Q: The target is a Nudix hydrolase domain-containing protein.

Target sequence: MKIIVTGGAIIRDKLGRILMQRRSDYGDWGLPGGGMEAGESIEETMIREVFEETGLLVKQHELYSVYSGSRMKYRYPDGNEVVFVMFIFHAEADLEGRIAEDDRTLIYNDVNQESLTLEFKFLEEIVIEDVSSVQRPVFEDLKRGLRSEADKAEQL

Starting minibinder: MSFSKPSRSEVGDVLMMIKEGKVDLREYAKTPEGRELLKMLVEILESQGFLRRPRVRQYYEEAKELLQ

Structure prediction before any mutation:
């Protein structure tokens, strides 16, 4: 069983919304990111995959969390099984001129145009069941962090 | 004449064209604005791991030569 190391990014807009992508071949929502190539650091993997999938050049990043273990097992449609080790970063990028008139869609001129949808979503709007199974723990953690901050404010 | 500093977004557009082989960097070298864009491109390519791609490296070397 192959182990695949991946790097992905949480990119927020000025309203605190998270950049989400929907891939046509799976129909799920997820964070931009992808697999490590030989010779890359995992930060370089994240930067490259974000650029390839969104057109954004990451300028600052910080590790958020790493996800591994049996829950990161995934079966591709061809029956091949892998286990991911998934590195997730907070990442900043310049969004000037990149937001469509609907004030939600990221403008990206991908010549491949594989029905990729790129939208900024509030964390509260993200339905975890619509997220790729291996990425669901990321959003569970983010939602738990939001609840934890509310708990801290209440204790004052 | 006063010109805006290039945005990271503009540099990203040029890098995408580089990956596709669809850009002539000499056109950028003809103006002060284009030369500033080439400088920023060189800095990004050196710092973020994009030079592992042979085509990107070829354009990088050309950009450096044009900026001399």
């Amino acid at each position: 069983m192959k182990i695949i190391v991946t790097g992905g990014a949480i990119i927020r807009d000025k309203l605190g919304r998270i950049l989400m992508q929907r891939r046509s071949d799976y129909g799920d929502w997820g964070l931009p990111g992808g697999g490590m190539e030989a010779g890359e650091s995992i930060e370089e993997t994240m930067i490259r995959e974000v650029f390839e999938e969104t057109g954004l050049l990451v300028k600052q990043h910080e590790l958020y969390s790493v996800y591994s273990g049996s829950r990161m097992k995934y079966r591709y449609p061809d029956g091949n099984e892998v286990v991911f080790v998934m590195f997730i970063f907070h990442a900043e990028a310049d969004l000037e001129g990149r937001i469509a008139e609907d004030d939600r869609t990221l403008i990206y001129n991908d010549v491949n145009q594989e029905s990729l949808t790129l939208e900024f979503k509030f964390l509260e709007e993200i339905v975890i069941e619509d997220v790729s199974s291996v990425q669901r723990p990321v959003f569970e953690d983010l939602k738990r962090g939001l609840r934890s901050e509310a708990d801290k404010a209440e204790q004052l | 004449m006063s010109f805006s500093k290039p945005s990271r977004s503009e540099v990203g557009d040029v890098l995408m064209m580089i990956k596709e082989g669809k850009v002539d960097l000499r056109e950028y070298a003809k103006t002060p604005e284009g030369r500033e864009l080439l400088k920023m491109l060189v800095e990004i390519l050196e710092s973020q791991g994009f030079l592992r791609r042979p085509r990107v490296r070829q354009y990088y070397e050309e950009a450096k030569e044009l900026l001399q």

A: All structures and changes in binding here are computed predictions, unconfirmed by measurement.

Q: What does D13V+E20D do? In helix 1, the binder's D13 forms a salt bridge with target R98, and its E20 grazes target V111.

A: The variant ranks worse and has no reliable pose. Valine cannot pair with arginine, a plausible cost, though the two mutations are not tested separately.

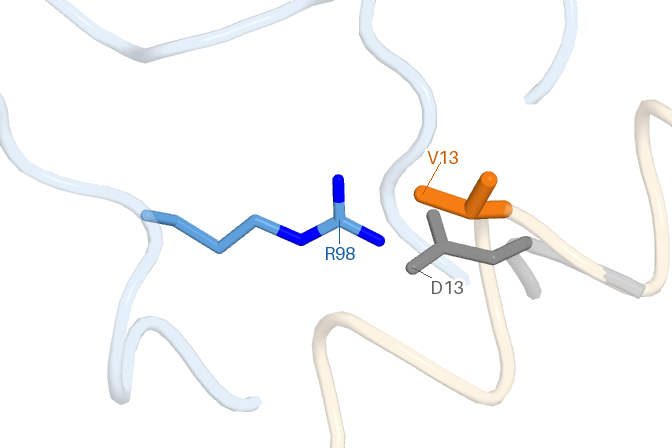
D13V overlaid on the parent's pose near target R98, with old side chains gray, new ones orange and target residues blue. Only one of the repeated predictions is pictured each time, with dashes for its possible hydrogen bonds; the text goes by what most predictions agree on, which may be fewer bonds.

Q: And R52H? This binder loop arginine rests against target G39 and E40.

A: It is a poorer predicted binder, with uncertain placement. Histidine, shorter and mostly neutral, probably suits this acidic patch less well.

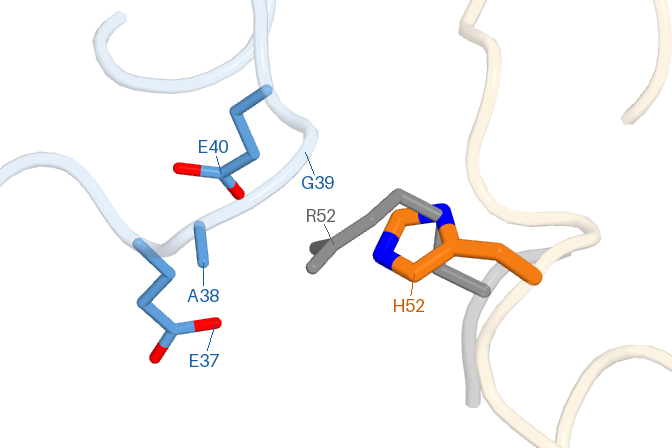
R52H overlaid on the parent's pose by target E37, A38, G39 and E40.

Q: The binder's M16, in helix 1, lies against target F51 and Y108. How does M16L fare?

A: It ranks about level, so the parent stays. Leucine preserves the hydrophobic character, but its contacts cannot be modelled with confidence.

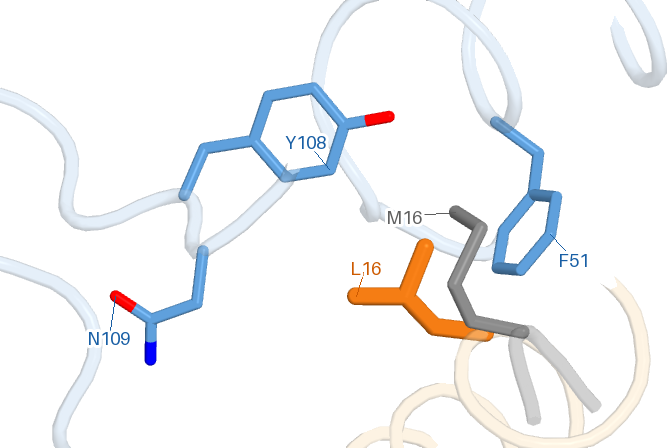
M16L beside target F51, Y108 and N109.

Q: Next is R8Y+E20N. The binder's R8, in helix 1, touches target L57 and K59 and hydrogen-bonds to the L57 and V58 backbone; E20 is peripheral.

A: This is a far better predicted binder and becomes the parent. Y8 lies along target L57, V58 and K59, N20 makes no lasting contact, and binder S7 and S9 gain hydrogen bonds to target D94. A ring may suit that surface better than a positive charge beside K59, although neither mutation is isolated.

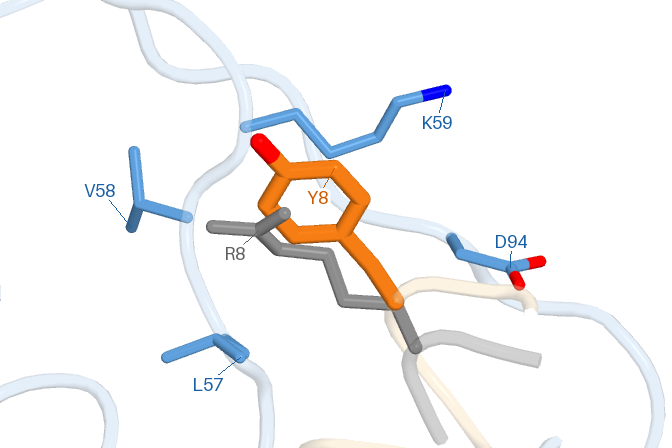
R8Y with target L57, V58, K59 and D94.

Q: What about Y8F+V11K, changing that tyrosine and a helix 1 valine that contacts target L57?

A: The variant is far inferior by the score, and no dependable pose emerges. Lysine would bring charge against a hydrophobic leucine, while phenylalanine lacks tyrosine's hydroxyl; either could matter.

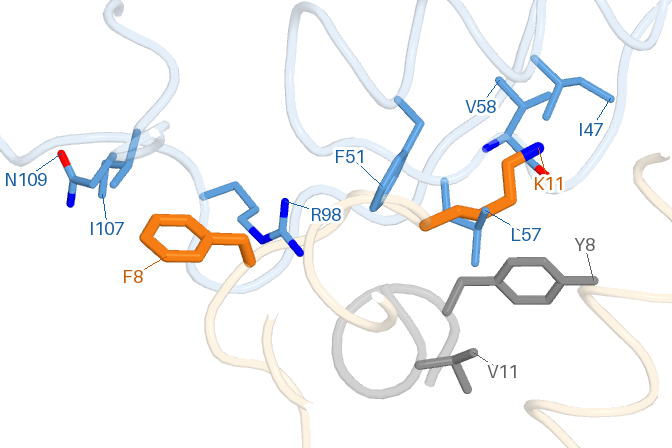
Y8F+V11K overlaid on the parent's pose near target F51, L57, V58 and R98.

Q: S9Q+Q48R? The binder's S9 hydrogen-bonds to target D94 and R98. Its Q48, in helix 3, touches target I47 and bonds to the V58 backbone.

A: It ranks worse. Q9 shifts to target E96 and R98, and binder S7 loses its bond to D94. The new arginine keeps the glutamine's contacts and adds a bond to target K59's backbone. Losing the serines' hold on D94 may outweigh that addition.

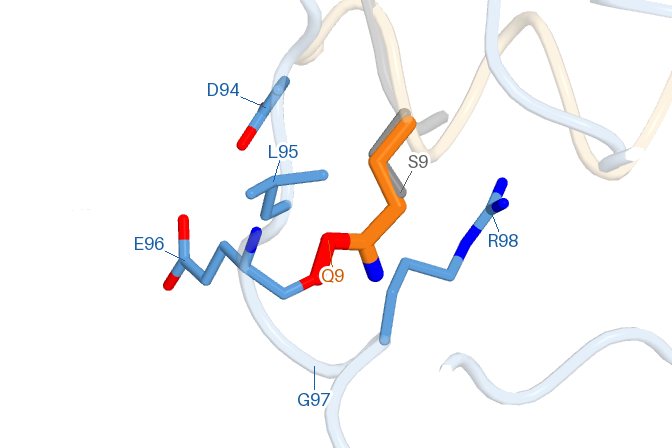
S9Q among target D94, E96 and R98.

Q: How does S7R do, replacing the binder loop serine bonded to target D94?

A: Predicted binding is essentially unchanged, and the parent stays. R7 forms salt bridges with target D94 and E96, while binder S9 trades a hydrogen bond to R98 for one to D94. Exposed salt bridges often add little, since water competes for the charges.

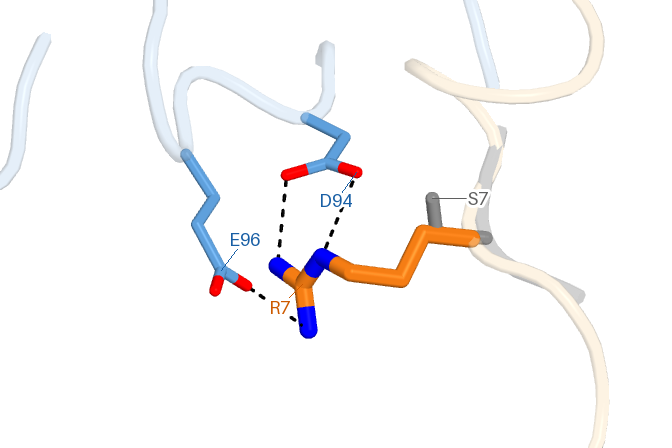
S7R next to target D94 and E96.

Q: Now L15W+R52N. The binder's L15, in helix 1, meets target F51, and its R52 forms salt bridges with target E37 and E40 in this parent.

A: The result is a much poorer predicted binder that cannot be placed reliably. Tryptophan may crowd F51, and asparagine, like histidine earlier, lacks arginine's reach and steady charge.

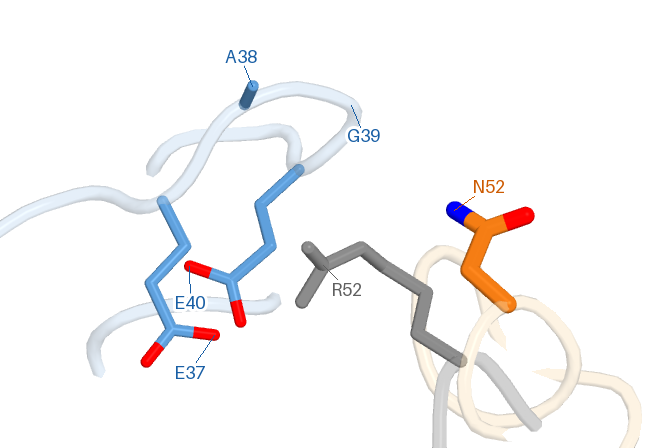
R52N overlaid on the parent's pose by target E37, A38, G39 and E40.

Q: What of S7T+V42I? The binder's S7 bonds to target D94, while its V42, in helix 3, has no persistent target contact.

A: The score hardly moves, so neither is kept. Threonine's hydroxyl preserves the D94 bond, and I42 stays off the interface.

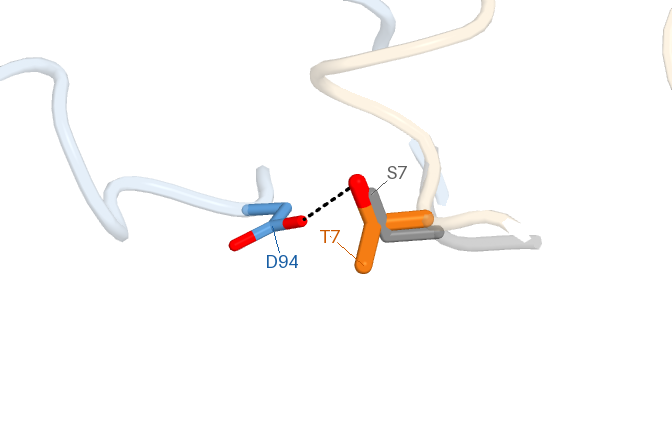
S7T beside target D94.

Q: And M16R+L25A, altering the methionine on target F51 and Y108 and a helix 2 leucine with no regular target contact?

A: It ranks far worse, without a trustworthy pose. The aromatic patch may tolerate leucine but not a charge, or shrinking L25 may loosen the binder's fold.

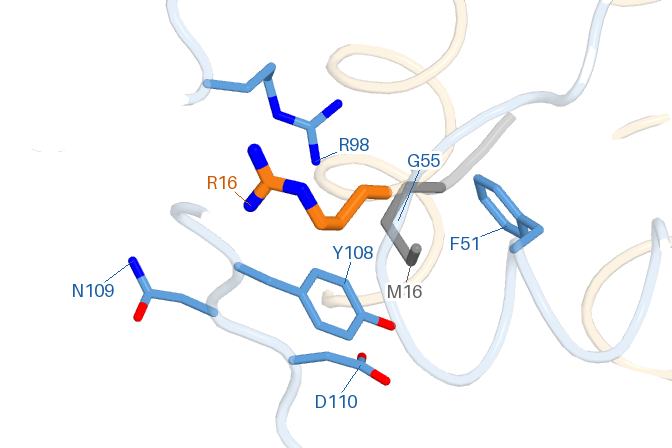
M16R near target F51, Y108 and D110.

Q: F50E+R53Q changes two binder loop residues. F50 nestles against target I47, R48, F51 and L57; R53 pairs with target E37 and E52, though close to the positive R48. What happens?

A: By the score, the variant is greatly inferior. The binder adopts a different pose, where neither new residue holds on to the target. Removing a hydrophobic anchor and two salt bridges together probably explains this.

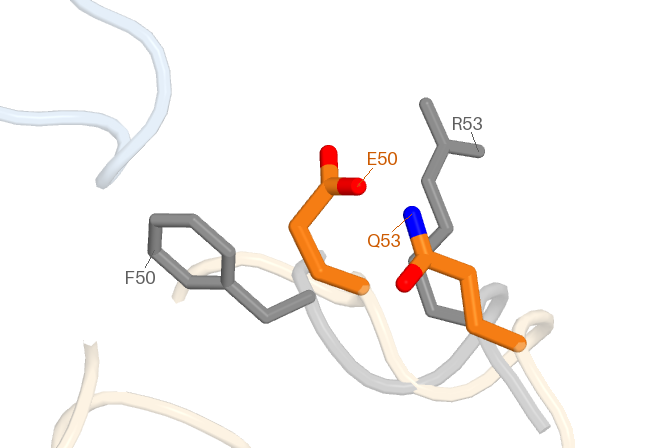
F50E+R53Q, with the old binder overlaid on the new pose.

Q: S7T returns in S7T+G12A. The binder's S7 bonds to target D94, and its G12, in helix 1, just brushes target F51 and L57.

A: This one ranks better and becomes the parent. A12 settles against L57, while T7 only skims D94. Alanine may fill a small gap and steady the helix. That fits S7T's earlier neutral showing alongside V42I, but G12A is never tested alone.

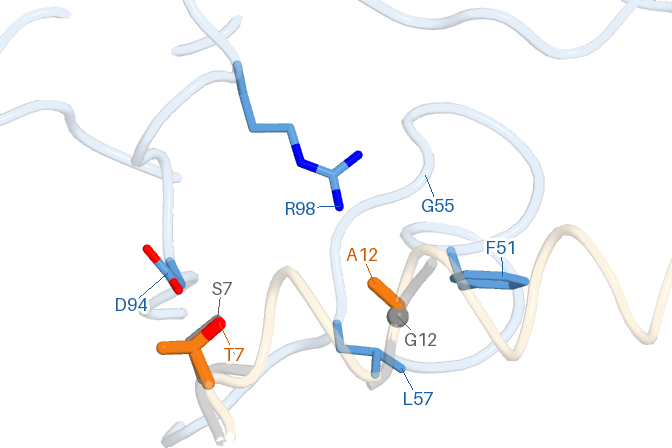
S7T+G12A near target F51, L57, D94 and R98.

Q: What about L45V, at a helix 3 position with no sustained target contact?

A: It is superior by the score and is carried forward. V45 also stays off the target, and binder R52 loses its salt bridge to target E40, so the contacts do not explain the gain.

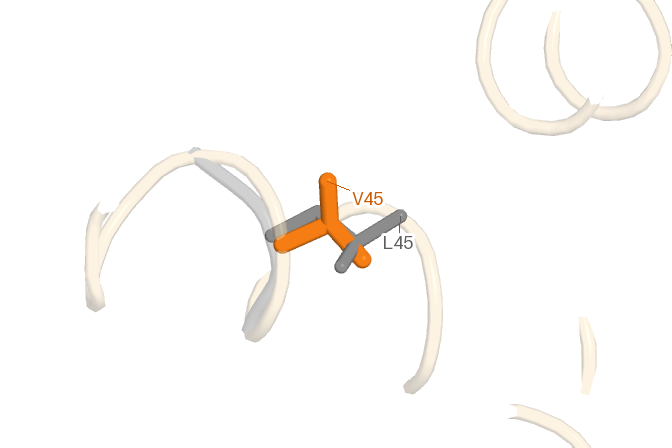
L45V, with no target residue near enough to draw.

Q: Then K19Y+N20E, in helix 1? The binder's K19 now forms a salt bridge with target D110, and its N20 lightly touches target D110 and V111.

A: The variant is a better predicted binder and takes over as parent. Y19 lies against target F51 and E52 and hydrogen-bonds to E52, while binder F50 regains contact with target R48. E20, the starting residue restored, has no stable contact. Tyrosine plausibly helps by offering both a ring and a hydroxyl, though the mutations come together.

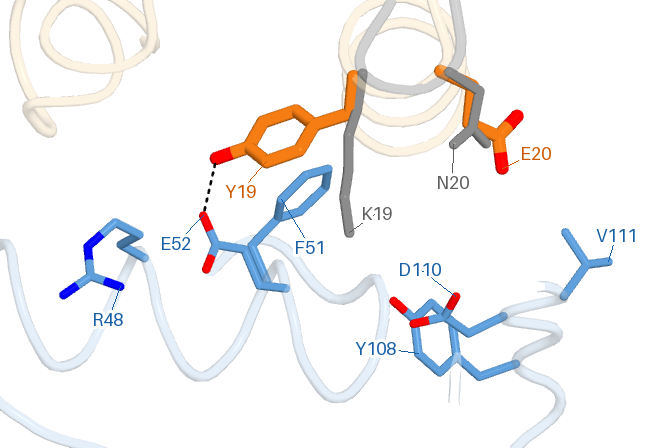
K19Y+N20E near target F51, E52, D110 and V111.

Q: How does A12E+I44H fare? The binder's A12 and, in helix 3, I44 both rest on target L57.

A: It ranks much worse. E12 touches target G55, L56 and L57, bonds to the L57 backbone and pairs with R98, and H44 still meets L57. However, binder S9 loses its backbone bonds to target D94 and R98. The larger glutamate may displace S9, and both mutations put polar groups against a leucine.

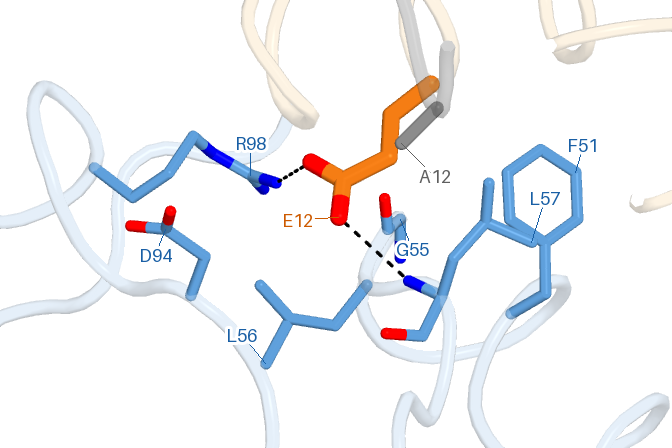
A12E among target G55, L56, L57 and R98.

Q: And D13I+L15F, where the binder's D13 pairs with target R98 and its L15 contacts target F51?

A: This is a far poorer predicted binder. F15 reaches both F51 and L57, but I13 makes no steady contact, and binder S9 loses its bonds to R98. As with D13V, the missing salt bridge is a likely cause, although extra bulk at position 15 may contribute.

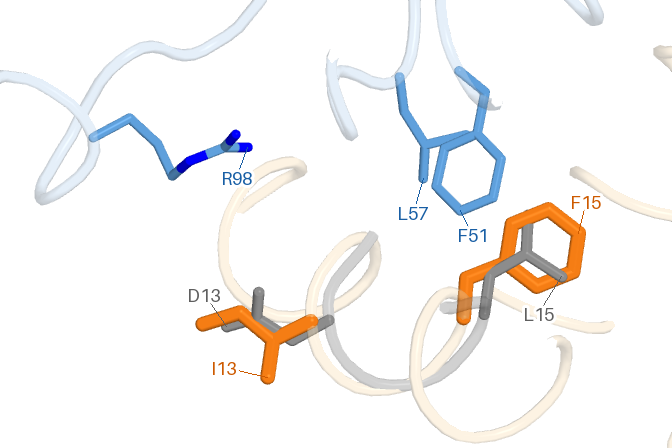
D13I+L15F with target F51, L57 and R98.

Q: Which design is best overall?

A: The one carrying S7T+R8Y+G12A+K19Y+L45V. It ranks far better than the start and has a confidently predicted interface.

Final sequence: MSFSKPTYSEVADVLMMIYEGKVDLREYAKTPEGRELLKMLVEIVESQGFLRRPRVRQYYEEAKELLQ

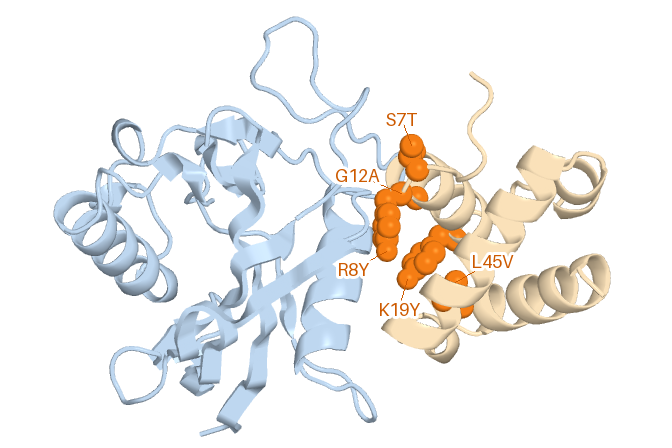
The final complex, with the target pale blue, the binder pale orange and side chains differing from the start as orange spheres.

Q: What does this target want from a binder?

A: The predictions favor hydrophobic cover over target F51 and L57, supplied by binder V11, A12, L15, M16, I44 and F50. They also favor tyrosines at the edges: binder Y8 against target K59, and Y19 against F51 and E52.

Polar contacts flank this patch. Binder S9 holds target D94 and R98, D13 pairs with R98, and Q48 bonds to the V58 backbone. Binder R52 and R53 bring long, positive side chains to target E44, E37 and E52. Binder position 7 is tolerant, and position 20 makes little contact.

The predictions disfavor charge at binder positions 11, 12, 16 and 50, large rings at 15, and losing the charges at 13, 52 and 53, though of these only position 52 is tested alone. Added contacts do not appear to pay when they disturb the existing bonds to target D94 and R98.